Gripping a mixed surface on a VOC family protein

This site on a VOC family protein from Actinomycetota poses a problem of mixed chemistry. Tryptophans, prolines and other greasy side chains sit beside acidic groups and exposed backbone, so a binder has to cover the former without stranding the latter away from water. Our candidate is an 81-residue minibinder. All structures and binding effects here are computed, and none was measured.

The target sequence: MSRLKDVCFDCADPWTLATWWAPVLDYGMRPHTAEDLAELRAQGLEGPQADPSVALDPIEGSGPTIWFNLVPEAKTVKNRVHLDVFGDVAELEEHGATVLHVLPDWTVMSDPEGNEFCVFARRSAS

The starting binder: MRKYYLKVNGKIAEATEEENKEIDELMNEYPDELEDYEEQRKAFEEEFKKEGIDAKIYLLNLPKEAFILLLEIARRLAKEQ

Folding the sequences together gives this model.
């Protein structure tokens, strides 16, 4: 029986995009072990910032791992799958997201690589 | 250049350009894992709990020197709010 395991972003810069999303999702960067770093070094890649596949895990509670995988293709069309997040539109703009559409109950934004996502205000934030 | 993000009192915050460069240099100079991420995250949160500051880190396991710098950055950001 199949079930959801992980979510994956294909991207141009895994470290940069993962670190951008981490505080937005309240997820933490998965640490690299000494073995992971040695494997990267054997491929001519120095440090965790050069890893072509970076993971975020929830810092509290549970949820799917989110991977950021290096791909050579640039994004050219609208994504057909996107995340919904709770957040503040003005804060996310300052953080580097772009507003695409403002709707009555949510705002559509894009991340620094142009991936679309929807922002909802927290119901009890007031 | 790598950017290092924090959350201070529920707000996403960013180290300055100079601070990011310093963290990068410390990460490159001390590439070995120095502390468990969970222990560092707990220590970071506990540092500010007595002062009523909610601060979180989202980075990988940090060298001691980079961790100390992030504590200083978080204290600065909390005062600016």
């Amino acid at each position: 029986m199949s079930r959801l395991k992980d979510v994956c972003f294909d991207c141009a810069d895994p470290w940069t995009l993962a670190t951008w999303w981490a505080p937005v999702l309240d997820y933490g960067m998965r640490p690299h072990t000494a073995e992971d770093l040695a494997e990267l070094r054997a491929q001519g890649l120095e440090g965790p910032q050069a890893d072509p596949s970076v993971a975020l895990d929830p810092i509290e509670g549970s949820g799917p791992t989110i991977w950021f995988n290096l791909v050579p293709e640039a994004k050219t069309v609208k994504n057909r799958v996107h995340l919904d997040v709770f957040g503040d539109v003005a804060e996310l703009e300052e953080h580097g997201a772009t507003v695409l559409h403002v709707l009555p109950d949510w705002t559509v934004m894009s991340d620094p690589e142009g991936n679309e996502f929807c922002v909802f205000a927290r119901r009890s934030a007031s | 250049m790598r950017k290092y993000y924090l959350k201070v009192n529920g707000k996403i915050a960013e180290a300055t350009e100079e601070e990011n460069k310093e963290i990068d240099e410390l990460m490159n100079e001390y590439p070995d894992e120095l502390e468990d991420y969970e222990e560092q995250r707990k220590a970071f949160e506990e540092e500010f709990k007595k002062e009523g500051i909610d601060a979180k880190i989202y980075l990988l396991n940090l060298p001691k020197e980079a961790f100390i710098l992030l504590l200083e950055i978080a204290r600065r950001l909390a005062k600016e709010q």

Each design is compared with its parent, the best design so far. Mutated residues belong to the binder, and the partners they touch belong to the target.

Y5, on the first strand, rests against T19, W20, P23 and H95, while R41, on the second helix, touches I59 and hydrogen-bonds to its backbone. Is the Y5->K, R41->N design a weaker or stronger partner? Far weaker, the prediction says, with no reliable bound structure. Putting a charge on a greasy patch may be costly, but either mutation could be responsible.

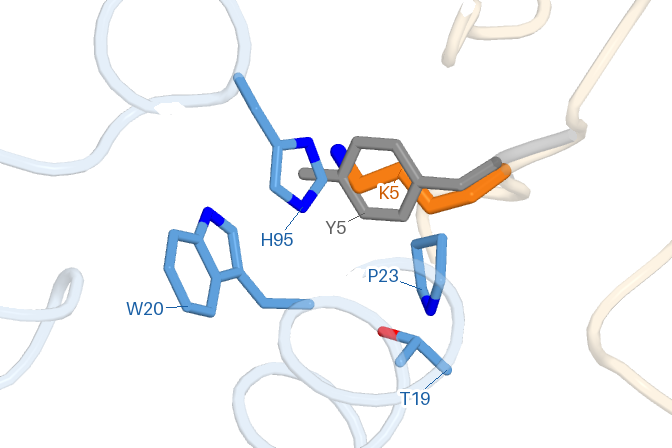
Y5->K, with the old side chain gray, the new one orange, and target T19, W20, P23 and H95 blue. Only one of the repeated predictions is pictured each time, with dashes for its possible hydrogen bonds; the text goes by what most predictions agree on, which may be fewer bonds.

Y5->E replaces the same ring, and K11->N changes a second-strand residue that grazes E91. If built, would this design beat the parent? Probably not; it is predicted to fall far short, with no convincing placement. The patch under Y5 may dislike either charge, though neither was tested alone.

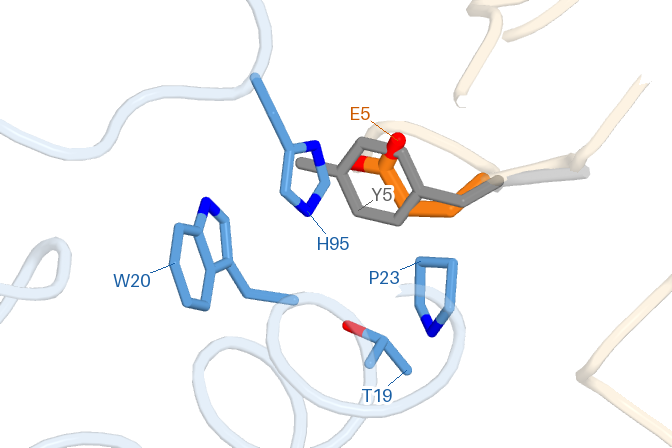
Y5->E beside target T19, W20, P23 and H95.

In the binder's loops, R2 touches W15 and hydrogen-bonds to Q49, while K56 forms a salt bridge with D26 and leans on I59. Would R2->E with K56->A strengthen the grip? No, the computed grip is much weaker. E2 keeps W15 and bonds to T16 but sits near the acidic D13, and A56 has no lasting contact. Losing positive charge plausibly suits this acidic surface poorly.

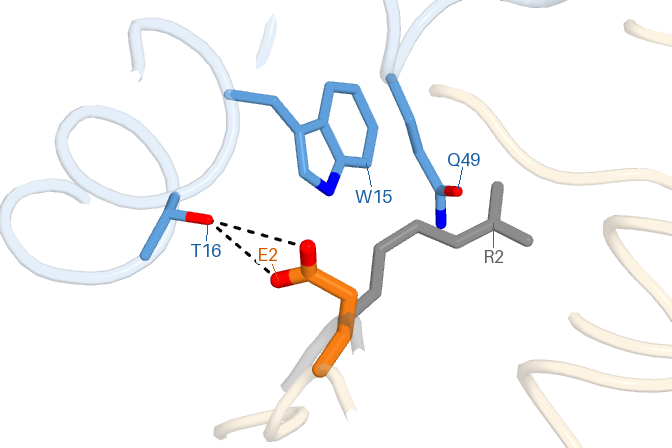
R2->E with target W15, T16 and Q49.

E29, on the first helix, makes no lasting contact. Does E29->K give a weaker or stronger partner? Stronger, by prediction, and this becomes the parent. K29 also stays clear of the target, but binder Y4 now reaches W15, binder P31 meets E46, and binder D32 pairs with target R41. Binder Y5 leaves P23, and binder E45 no longer sits near the like-charged E60. A less negative binder may suit an acidic target, though the link is indirect.

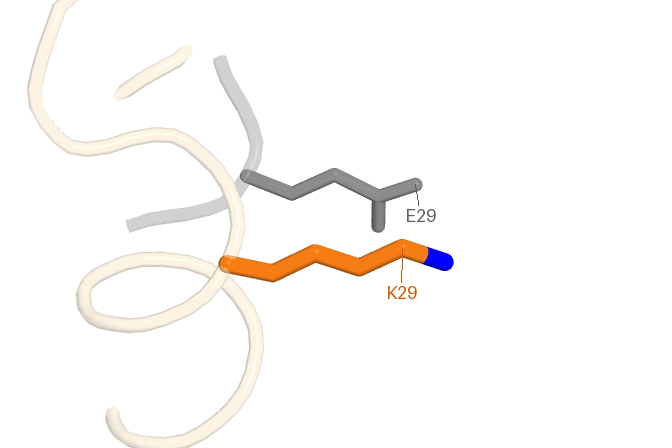
E29->K, with no target residue near enough to draw.

I68, on the third helix, also lacks a steady partner. Would an I68->L design outbind the parent? Probably not; they are predicted to be about even, so the parent stays. L68 remains off the interface, while binder R41 slips from I59 and binder N61 from P48, apparently at little cost.

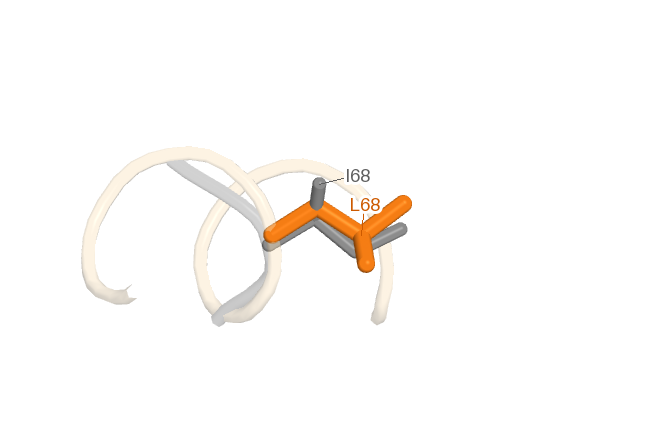
I68->L, with no target residue in drawing range.

N28, on the first helix, only brushes Q49. Would N28->L tighten the hold? No, it loosens the modelled hold. L28 finds no partner, and although binder Y5 regains P23, binder N61 loses P48 and a hydrogen bond to H32. The cost may come from a shift in how the binder sits.

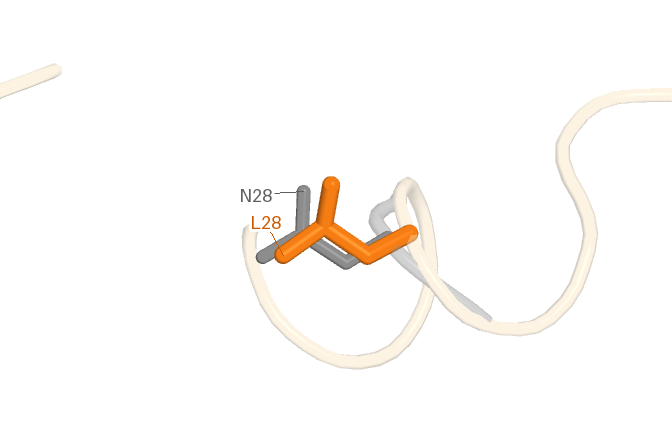
N28->L, with the old binder laid onto the new pose.

Binder P31 touches E46. Y58, in another loop, covers A22, P23, D26 and I59, hydrogen-bonds to D26 and pairs backbones with M29. Is the P31->G, Y58->R design weaker or stronger? Much weaker, as computed, with no trustworthy complex. Losing that well-connected ring is a likely cause, but glycine could also slacken its loop.

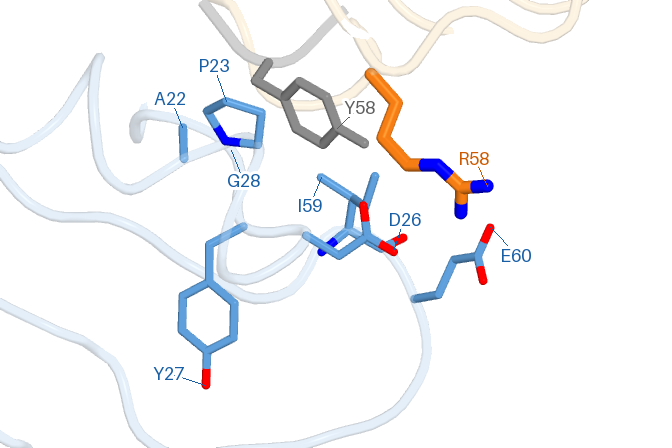
Y58->R laid onto the parent's pose, near target A22, P23, D26 and I59.

The loop residue N61 hydrogen-bonds to the backbones of R30 and H32 and to the H32 side chain, and touches P48. If built, would N61->H beat the parent? Probably not; it is expected to trail badly. H61 keeps the H32 backbone bond and lies against target P31. The bulkier side chain may fit awkwardly, but the contacts don't explain so large a drop.

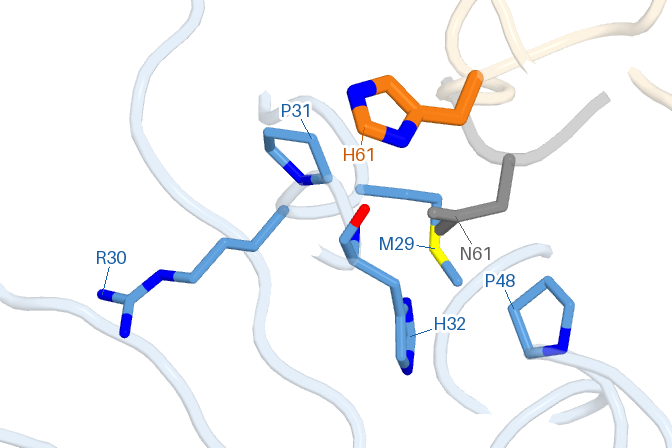
N61->H among target R30, P31, H32 and P48.

In the parent, Y5 touches T19, W20 and H95, while its strand neighbor K7 bonds to the P23 backbone and forms a salt bridge with D26. Would Y5->W with K7->H strengthen binding? No, predicted binding drops sharply, and no clear complex emerges. Tryptophan may be too big, or the shorter, mostly neutral histidine may be a poor partner for D26.

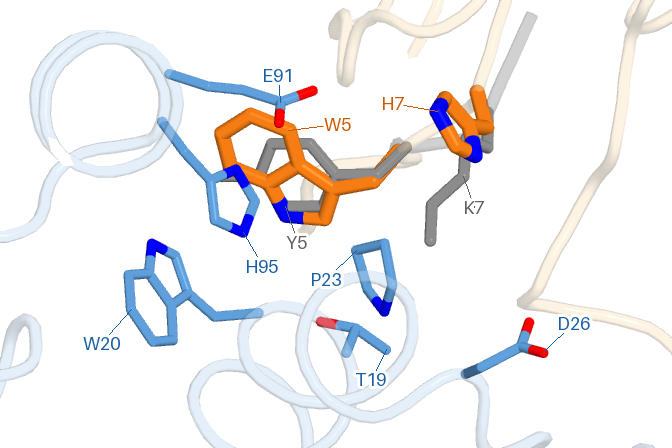
Y5->W and K7->H with target T19, W20, P23, D26 and H95.

K3->Q changes a loop residue that skims W15 and T19, and N61->V removes the amide that bonds to R30 and H32. Is this partner weaker or stronger? Far weaker, the prediction suggests. Q3 skims only T19, V61 meets target P31, and binder P31 and L34 lose E46 and P48, respectively. Packing along this edge seems disturbed, by either mutation or both.

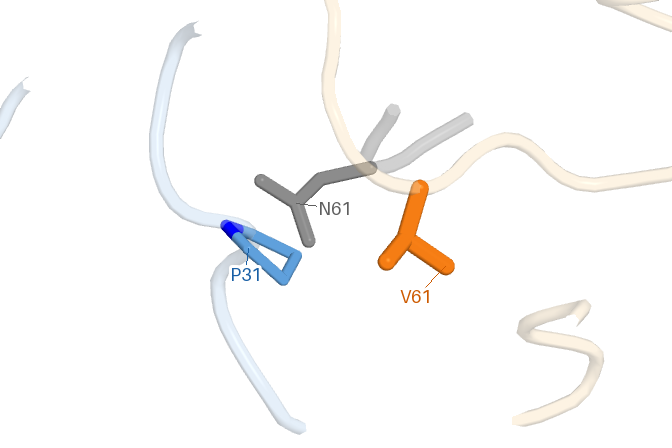
N61->V near target P31, with the old binder laid onto the new pose.

I12, on the second strand, nestles among P23, V24, E91 and H95, its backbone bonding to E91. Would I12->R, together with Y58->D at the ring covering P23 and D26, beat the parent? Probably not; the design is computed to fall far behind and has no dependable placement. Both mutations put charge where there was packing, and D58 might also repel target D26.

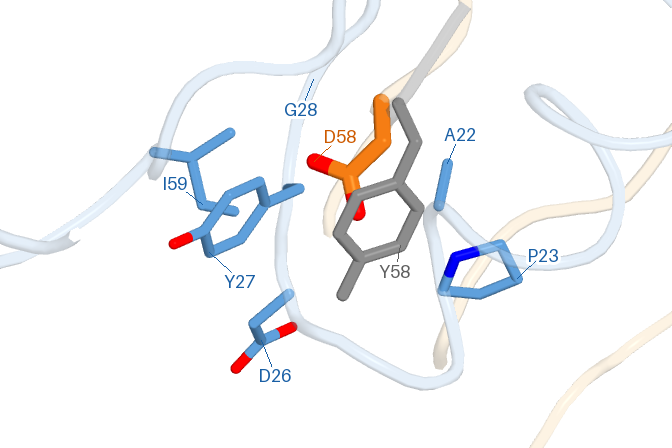
Y58->D laid onto the parent's pose, near target A22, P23, D26 and I59.

K7->G removes the lysine that holds P23 and D26, and N61->L replaces the amide facing R30 and H32. Would they firm up the grip? No, the modelled grip weakens greatly. G7 has no partner, L61 rests on target P31, binder I12 loses V24, and binder Y58 loses its hydrogen bond to D26. Giving up two links to D26 probably hurts, though the leucine may contribute.

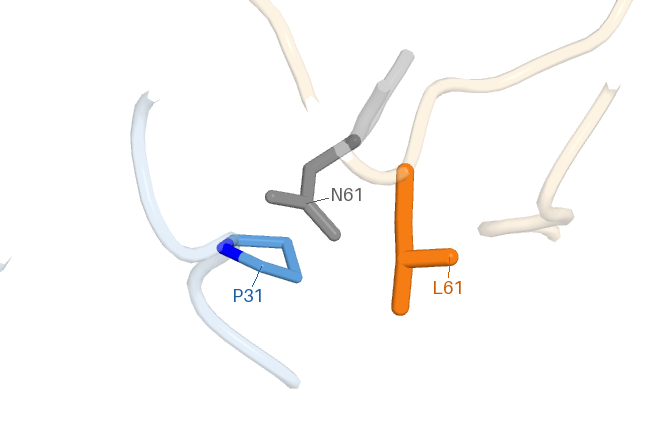
N61->L near target P31, with the old binder laid onto the new pose.

K7->H again alters the lysine paired with D26, now alongside K11->Y at the fringe of E91. Is the result weaker or stronger? Much weaker, by prediction, with no credible bound arrangement. This fits a need for lysine at position 7, although the new tyrosine's effect can't be separated.

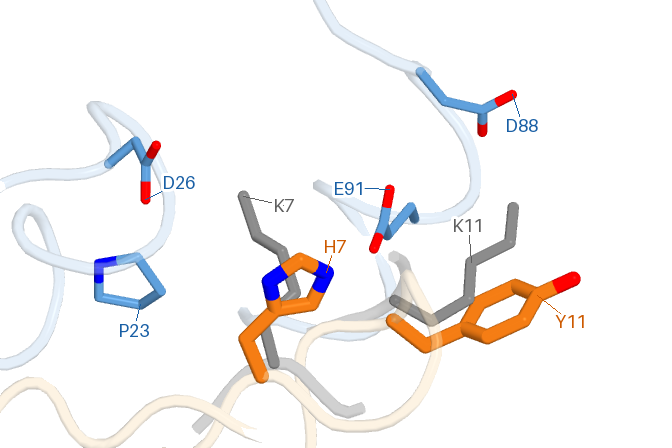
K7->H and K11->Y with target P23, D26, D88 and E91.

R41->V shortens the side chain lying on I59, and N61->R lengthens the one bonding to R30 and H32. If built, would this design outdo the parent? Probably not; it is predicted to lose by a wide margin. V41 has no steady contact, R61 touches H32 and bonds to its backbone, and binder Y4 and Y58 lose W15 and I59, respectively. Uncovering target I59 may be part of the cost.

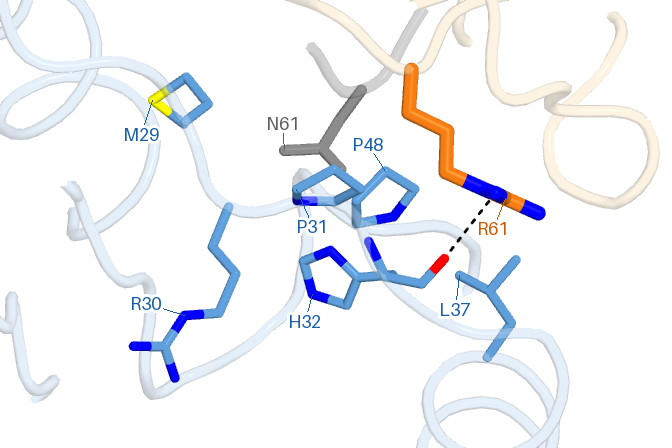
N61->R among target R30, P31, H32 and P48.

Would I12->R alone, in the niche formed by P23, V24, E91 and H95, strengthen the hold? No, the computed hold is far weaker, and the binder finds no reliable position. The niche seems to need a compact, nonpolar side chain. Since this mutation suffices, its earlier pairing says little about Y58->D.

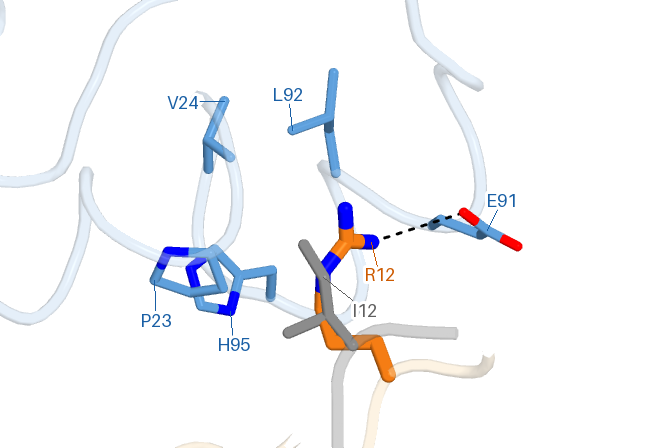
I12->R with target P23, V24, E91, L92 and H95.

L34->A trims a loop residue touching L37 and P48, and Y58->E replaces the ring that bonds to D26. Is this a weaker or stronger partner? Far weaker, as modelled, with no well-defined complex. An acid facing D26 is a plausible culprit, as is the packing lost at both positions.

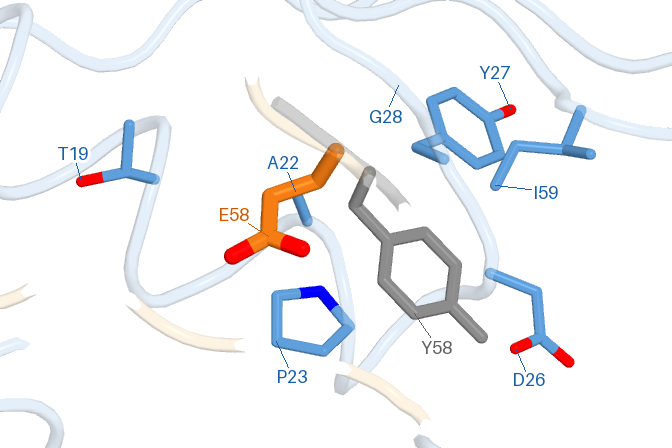
Y58->E beside target A22, P23, D26 and I59.

R2 lies against W15 and Q49, and N28 grazes Q49. Would a design with R2->M and N28->F beat the parent? Probably not; it is expected to fall short. M2 keeps both contacts and F28 reaches P48, but the contacts gained with E29->K disappear. Binder R41 pairs with E60, yet binder E45 also moves near that acid. The new packing apparently doesn't repay these shifts or the lost charge.

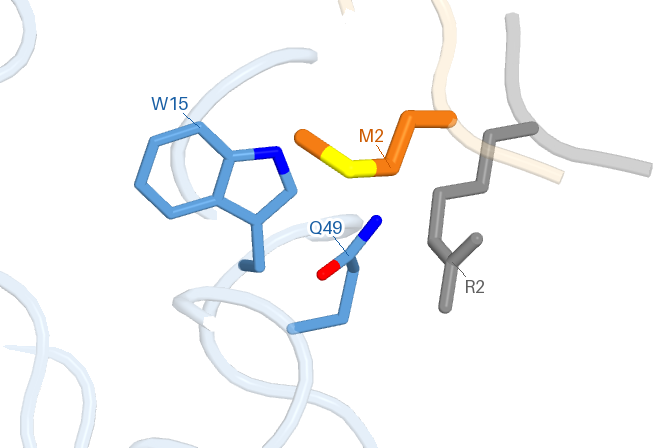
R2->M with target W15 and Q49.

N61->P replaces the amide that bonds to R30 and H32 and touches P48, and I68->L changes a residue off the interface. Would they strengthen the grip? Yes, predicted binding improves, and both are kept. P61 merely brushes target P31, and L68 has no steady partner. Binder Y5 trades W20 for P23, while binder Y4 and P31 lose their contacts. None of this explains the gain. Since I68->L alone was neutral, proline is the likelier cause, perhaps stiffening the loop enough to outweigh the lost hydrogen bonds.

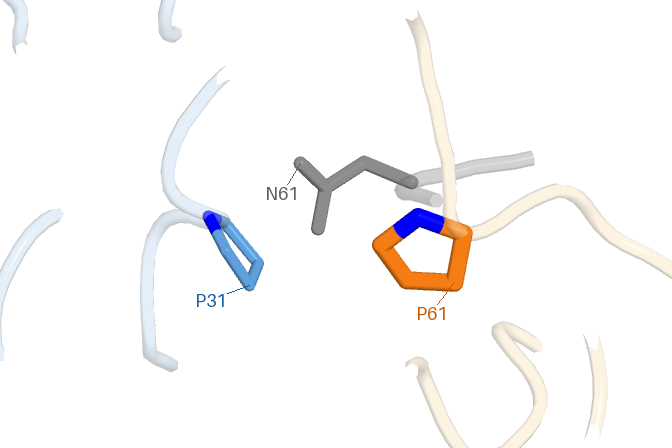
N61->P near target P31, with the old binder laid onto the new pose.

The best design overall carries E29->K, N61->P and I68->L. It is predicted to bind far better than the start, with a confidently modelled interface.

Its sequence: MRKYYLKVNGKIAEATEEENKEIDELMNKYPDELEDYEEQRKAFEEEFKKEGIDAKIYLLPLPKEAFLLLLEIARRLAKEQ

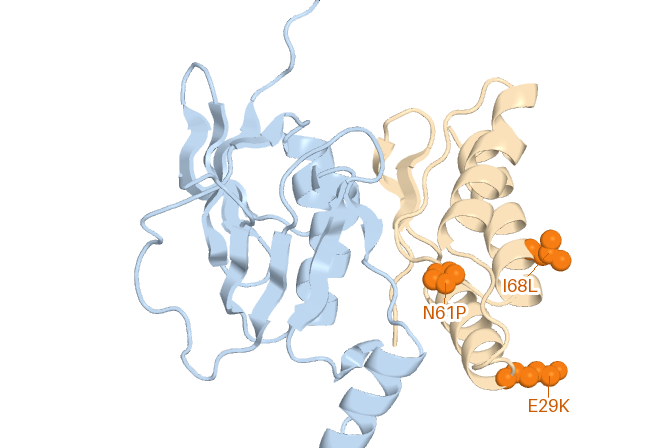
The final complex, with the target pale blue, the binder pale orange and the mutated side chains as orange spheres.

The predictions favor a binder that covers the helical patch around target P23 with tyrosines at positions 5 and 58 and a compact hydrophobic residue at 12. The evidence is cleanest for I12, since the tyrosines only changed alongside other residues. Around that center they favor long, positive side chains: K7 and K56 to pair with target D26, R2 to lie on target W15 and Q49, and R41 to cover target I59.

Farther out, they prefer lysine to glutamate at binder position 29, and proline at 61, where designs with histidine, valine, leucine or arginine all fared much worse. They argue against putting charges on the central packing positions, stripping the partners of target D26, or assuming that an extra greasy contact at the rim will help.